# Minibinder edits against a Bacillales DUF6508 protein

The target is a DUF6508 domain-containing protein from Bacillales, possibly just one domain of it.

Target sequence: MEFRKALTETRFLIVFNWLDWLNEHEIYKDTGKDIITPIRNADMDTLRKLMTSYIRGDRFNEGLFIAVMKNGTVEAILKRVKELQG

Starting binder: SPLDKLFKKYDKRKKILDKLFEFADKYGPPNRDFRRKLIRVIRDLFNSDNPDPEEAVDEAVENLIKLFEEFGVEAASEDDFEDLRRRMKRVLRQ

Predicted starting complex, target first:
């Protein structure tokens, strides 16, 4: 199961203060329906920060990544990434 | 594209994990402690660094069996677990 390895190989994840960023952008912390709409209009930088925040945040909030995977958030991120690549 | 690899890896991984969720939803108890431990089984499979992905699936199914035994769940048969294992591995091979 190599999704995390694929994130590393594509250099999609970025080094930044993801905890501060996520706290400042609380709409992305709510795993309800509102998060999908902002993601549909997000730029690549935001999508990379979101994915980074969820992957790394799972270390401190067990099940965070599974939750955002199950509710369609990760799929929305990846769909938007594909749109931005053309 | 470099990102095509990312999309395919996610889709394949999500399909495998969805089969675990669906199986546990069908046969597992509506118990919060069971659900919490199930999330750990799924998370461990998602994060597995085992170089043999079919072995990682086998480990996940064995952990699910142990979890069902811990909670006294008998609704799923040995054949049901074998079917789950087979379906998960079929996704890996695509």
């Amino acid at each position: 199961m190599e999704f995390r390895k694929a994130l590393t190989e594509t250099r999609f994840l970025i080094v930044f203060n993801w905890l501060d960023w996520l706290n400042e952008h609380e709409i992305y912390k709510d795993t309800g329906k509102d998060i999908i709409t902002p993601i549909r209009n997000a730029d690549m930088d935001t999508l990379r920060k979101l994915m980074t925040s969820y992957i790394r945040g799972d270390r401190f909030n067990e099940g965070l990544f599974i939750a955002v995977m199950k509710n369609g958030t990760v799929e929305a991120i990846l769909k938007r990434v594909k749109e931005l690549q053309g | 594209s470099p990102l095509d690899k990312l999309f395919k890896k996610y889709d394949k991984r999500k399909k495998i994990l969805d089969k675990l969720f669906e199986f546990a939803d069908k046969y597992g108890p509506p118990n919060r402690d069971f659900r919490r431990k199930l999330i750990r089984v799924i998370r461990d499979l998602f994060n597995s660094d085992n170089p043999d992905p079919e072995e990682a699936v086998d480990e996940a199914v064995e952990n699910l069996i142990k979890l069902f035994e811990e909670f006294g769940v008998e609704a799923a048969s040995e054949d049901d677990f074998e079917d789950l294992r087979r379906r998960m591995k079929r996704v890996l091979r695509q």

All structures here are computed, and every effect on binding comes from a calculation, not an experiment.

## The N-terminus and helix 1

The first mutant combines P2→T and Y10→M. Binder P2 only grazes target T10, while Y10 lies against target F3, M69, V74 and L78. Predicted binding is weaker than for the starting design, which stays in place. T2 rests on target T10 and M10 keeps the tyrosine's partners, but binder S1 loses its hydrogen bond to target Q85. A flexible methionine may fill this hydrophobic patch less well than a ring, though either edit could be responsible.

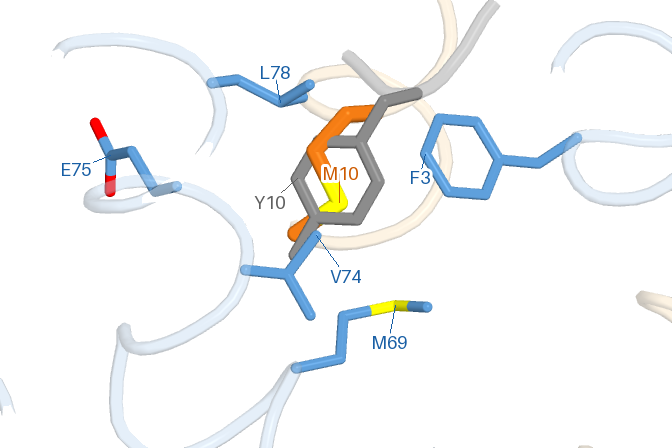
Y10→M beside target F3, M69, V74, E75 and L78, with the old side chain gray, the new one orange and target residues blue. The close-ups each come from a single predicted structure, whose polar contacts are dashed; the text goes by what most predictions agree on, which may be fewer bonds.

Next come L3→N and F7→Y, where the leucine touches target T10 and Q85 and the phenylalanine meets target L78, V81 and K82. Predicted binding is essentially unchanged, and neither edit is kept. N3 hydrogen-bonds to target Q85, and Y7 to target E75, while Y7 leaves V81 and K82 for K79. The new polar contacts may simply offset lost hydrophobic ones.

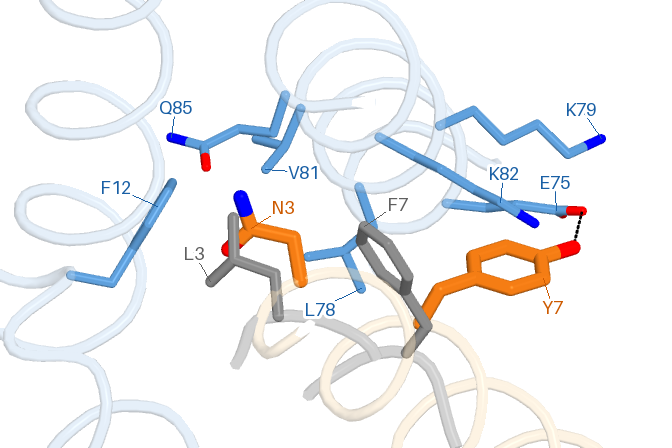
F7→Y and L3→N with target F12, E75, L78, K79, V81, K82 and Q85.

## Helix 2 and its neighbors

D33→E changes a binder residue with no lasting target contact. Predicted binding stays about the same, so D33 remains. The glutamate also finds no partner, which probably explains why its extra length matters little.

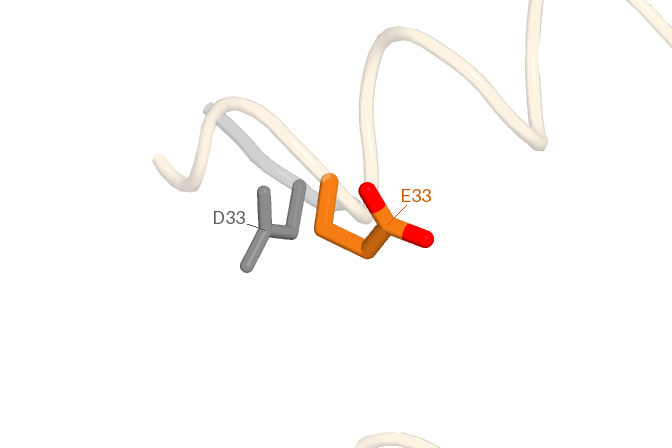
D33→E, with no target residue near enough to draw.

Y10→F is paired with R40→A. Binder Y10 sits on the hydrophobic patch, and R40 forms a salt bridge with target E62. The pair is predicted to strengthen binding and becomes the best design so far. F10 keeps the tyrosine's partners and adds target E75. A40 hardly reaches E62, but binder R43 now bridges both target D58 and E62. That may make R40 dispensable, although the gain cannot be assigned to either edit.

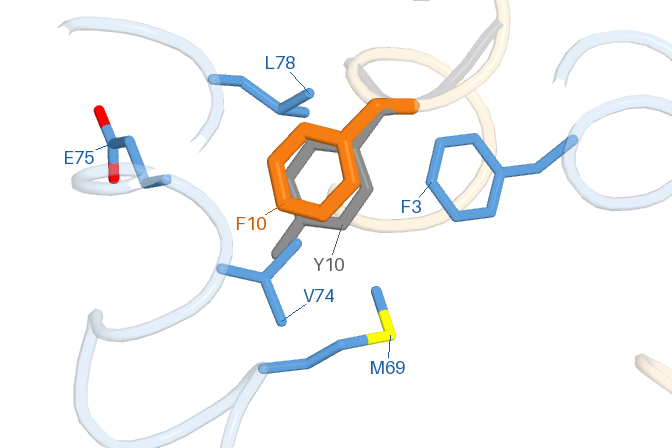
Y10→F among target F3, M69, V74, E75 and L78.

On that background come R43→Y and S48→L. Binder R43 has those salt bridges and leans on target I66, while S48 just brushes target M1. Predicted binding is much weaker, and both edits are dropped. The model cannot place this binder reliably, so there are no new contacts to read. Losing the positive charge beside the target's acidic pair is a plausible cause, with L48 an unknown.

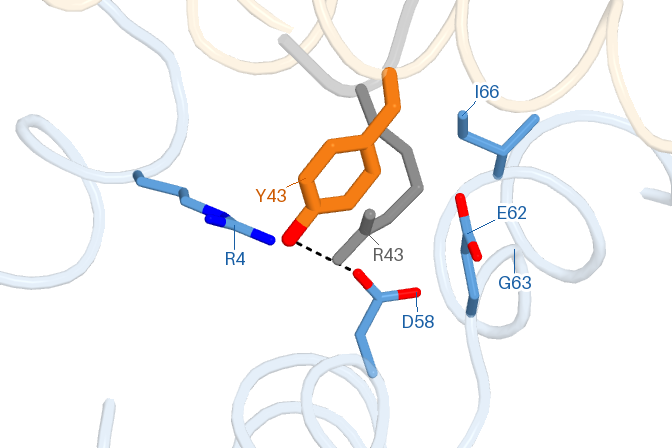
R43→Y near target R4, D58, E62, G63 and I66.

## Along the face of helix 1

The next mutant carries P2→Q and L6→Y. Binder P2 is marginal at target T10, whereas L6 nestles among target F3, A6, L7, F12 and L78. The edits are predicted to destabilize the complex severely and are discarded. No trustworthy arrangement emerges. A bulky tyrosine with a polar tip may not fit the leucine's pocket, though Q2 could contribute.

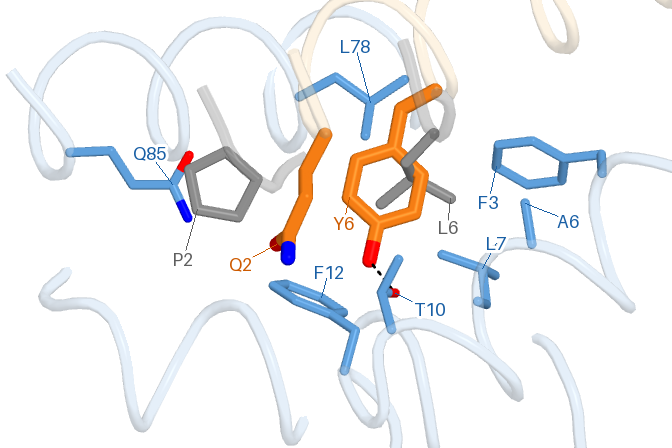
L6→Y and P2→Q with target F3, A6, L7, T10, F12, L78 and Q85.

L3→A and R43→M alter both helices, at the binder's contact with target T10 and Q85 and at its bridges to target D58 and E62. Predicted binding drops sharply, so the best design so far stands. The binder's position is again uncertain. Alanine offers less surface and methionine cannot form salt bridges, and either loss could matter.

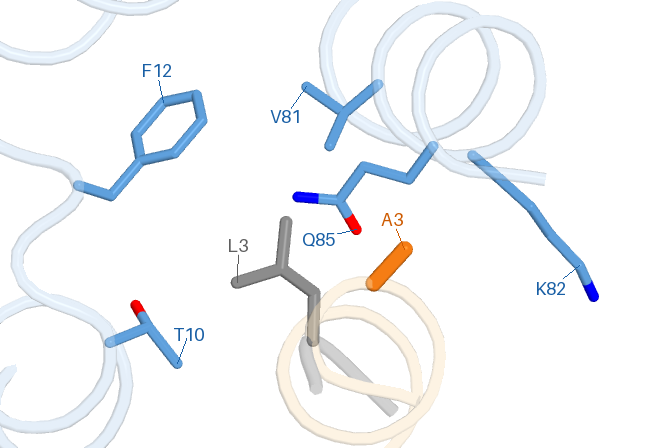
L3→A beside target T10, F12, V81, K82 and Q85.

F10→T replaces the binder ring that touches target F3, M69, V74, E75 and L78. This edit alone is predicted to weaken binding greatly, and F10 stays. The model settles on no dependable complex. A small, polar threonine probably leaves the patch uncovered, and its branching suits a helix poorly.

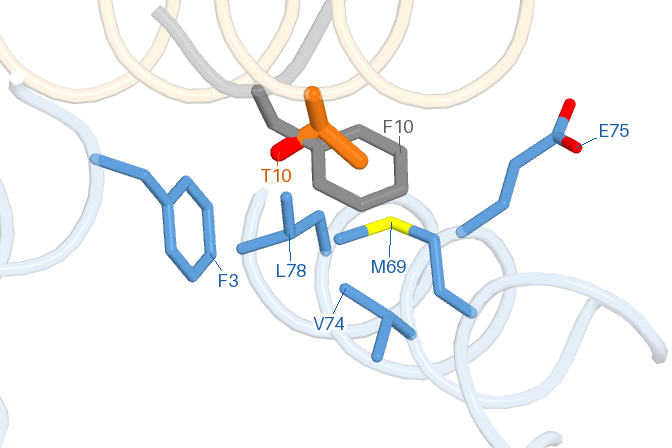
F10→T among target F3, M69, V74, E75 and L78.

L6→I comes with I16→A. Binder L6 occupies the pocket around target F3 and L7, and I16 has only a glancing contact with target M1. Predicted binding is far weaker, and neither edit survives. There is no reliable structure to inspect. Together with the tyrosine mutant, this suggests the pocket is particular about shape, but A16 could also disturb the binder's own fold.

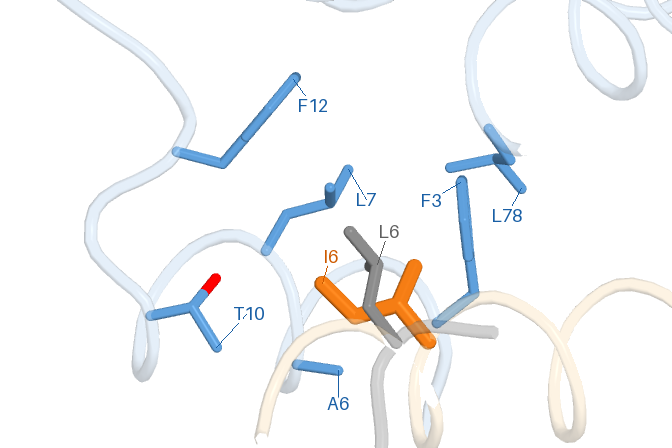
L6→I with target F3, A6, L7, T10, F12 and L78.

L3→E and F7→K put charges where the binder touches target T10 and Q85, and target L78, V81 and K82, respectively. Predicted binding is greatly reduced, so both are dropped. E3 reaches target V81 and Q85, but K7 holds no lasting contact. Lysine probably makes a poor cover for a hydrophobic surface flanked by target K82, although the edits are not separated.

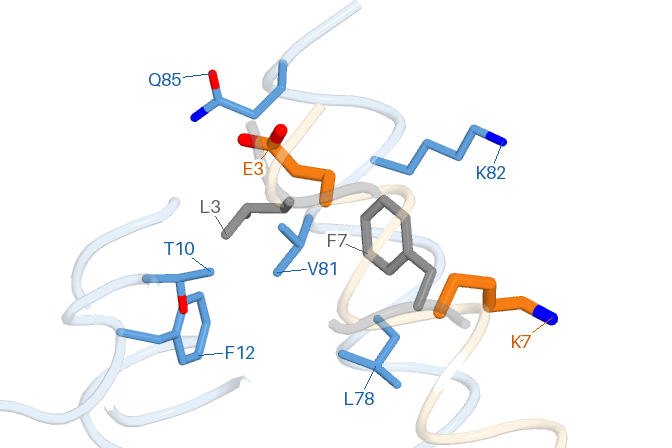
L3→E and F7→K near target T10, F12, L78, V81, K82 and Q85.

## Around target M1, E2 and I66

In the mutant with F21→M and F46→Y, the original binder rings lie on target I66 and K70, and on target M1, respectively. The pair is predicted to destabilize the complex substantially and is set aside. Y46 still meets M1, while M21 loses I66 and scarcely reaches K70. That lost hydrophobic contact may be the cause, but the added hydroxyl at 46 could share the blame.

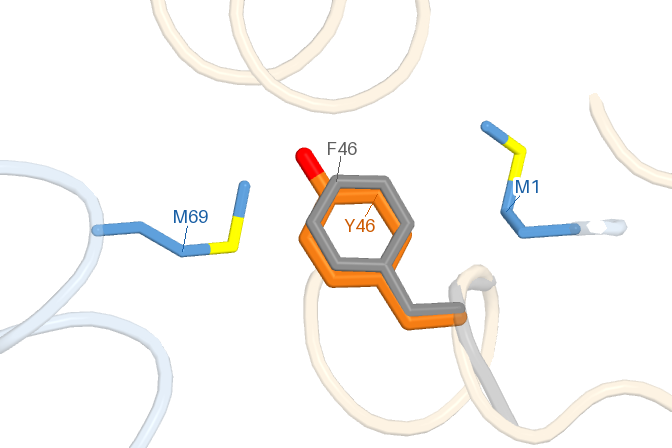
F46→Y beside target M1 and M69.

K9→A shortens a binder side chain lying along target E2, F3 and A6. Predicted binding is improved, making this the best design so far. A9 still touches target E2 and F3, and binder K12 gains a salt bridge to E2. However, binder K5 loses its bridge to target E9 and L6 loses target F12, so the contacts do not fully explain the gain. Alanine may steady the helix or relieve crowding.

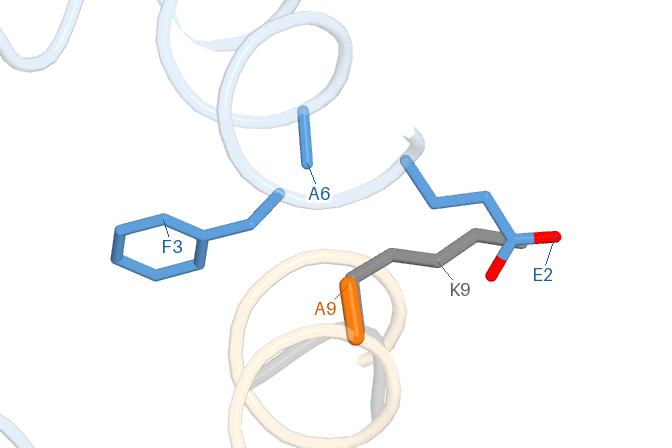
K9→A next to target E2, F3 and A6.

R43→K acts on a binder arginine that now bridges target D58 and lies against target E62 and I66. The swap is predicted to weaken binding, so arginine stays. Lysine keeps all those contacts, leaving no obvious explanation. Arginine's broader head, with more hydrogen-bond donors, may suit the acidic site better.

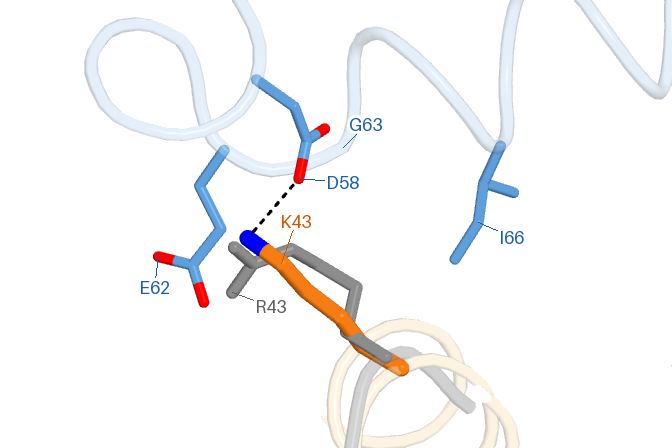
R43→K with target D58, E62, G63 and I66.

F46→N is combined with P53→E. Binder F46 now only skims target M1, R4 and M69, and P53 skims target M1. Predicted binding is reduced, and the edits are not kept. N46 touches target I66, E53 sits near the like-charged target E2, and binder R13, K14 and L17 all lose target M69. Repulsion, or weaker support for helix 1 without the ring, could account for it.

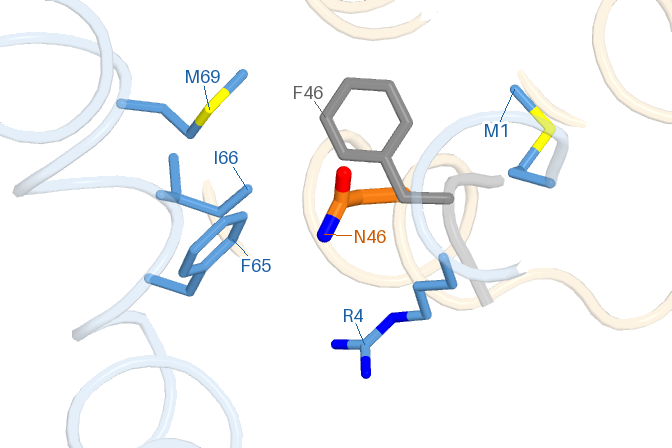
F46→N near target M1, R4, F65, I66 and M69.

With I39→H and R43→A, the binder exchanges a faint contact with target G63 and I66, plus the arginine that engages target D58, E62 and I66. Predicted binding is much weaker, leaving the K9→A design in front. H39 rests against I66, but A43 hardly reaches it and cannot bridge D58. This fits the other replacements of R43, though H39 is never tested alone.

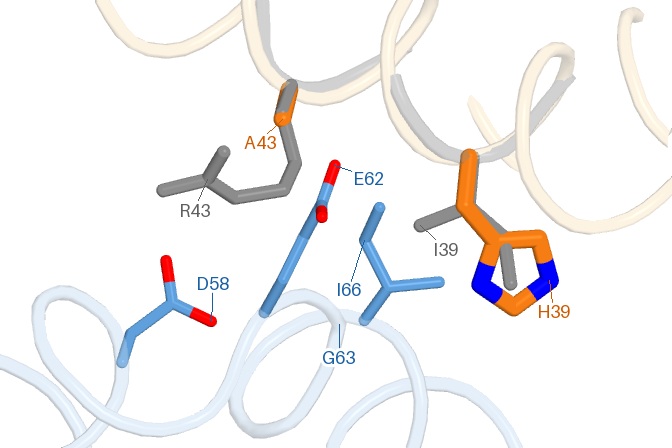
R43→A and I39→H with target D58, E62, G63 and I66.

## Helix 1 at positions 3 and 10

L3→F is paired with F10→Y, a return to the starting tyrosine. Binder L3 touches target T10 and Q85, and F10 covers the patch around target M69. The pair is predicted to stabilize the complex, and both edits are kept. Binder F3 adds target F12 and V81 to the leucine's partners, while Y10 holds the patch but lets go of target E75. The wider hydrophobic contact at position 3 is a plausible source of the gain, though neither edit is isolated.

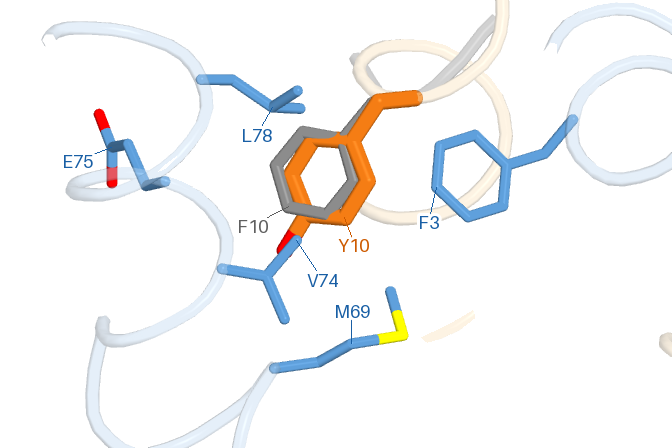
F10→Y among target F3, M69, V74, E75 and L78.

## The whole interface

That last mutant is the best overall. It differs from the start by L3→F, K9→A and R40→A, and its predicted binding is much stronger, with a confidently modelled interface.

Final binder: SPFDKLFKAYDKRKKILDKLFEFADKYGPPNRDFRRKLIAVIRDLFNSDNPDPEEAVDEAVENLIKLFEEFGVEAASEDDFEDLRRRMKRVLRQ

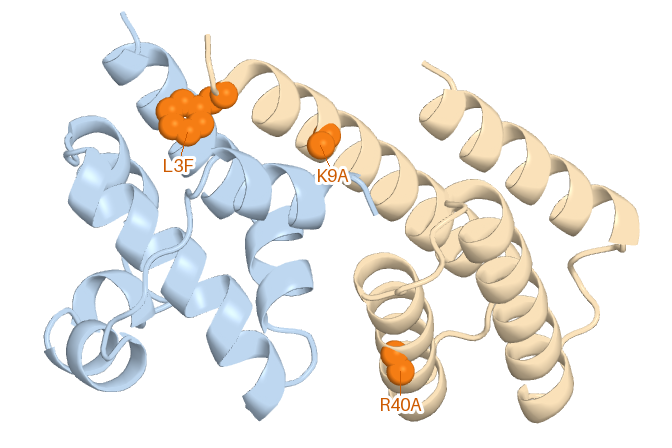
The final complex, with the target pale blue, the binder pale orange and side chains that differ from the start as orange spheres.

The predictions favor a hydrophobic face on binder helix 1. That means phenylalanine at 3 against target F12 and V81, leucine at 6 in the pocket by target F3 and L7, and a ring at 7 over target L78. Position 10 takes phenylalanine or tyrosine against target F3, M69, V74 and L78, and binder L17 and F21 extend the face to target I66. At 9, alanine does better than lysine. On helix 2, the predictions favor arginine at 43 facing target D58 and E62, while the one at 40 appears expendable.

They argue against a small polar residue at 10 and against replacing R43, even with lysine. With less certainty, since these edits came in pairs, they also disfavor reshaping L6, putting charges at 3 and 7, replacing F21 or F46, and placing an acidic residue near target E2.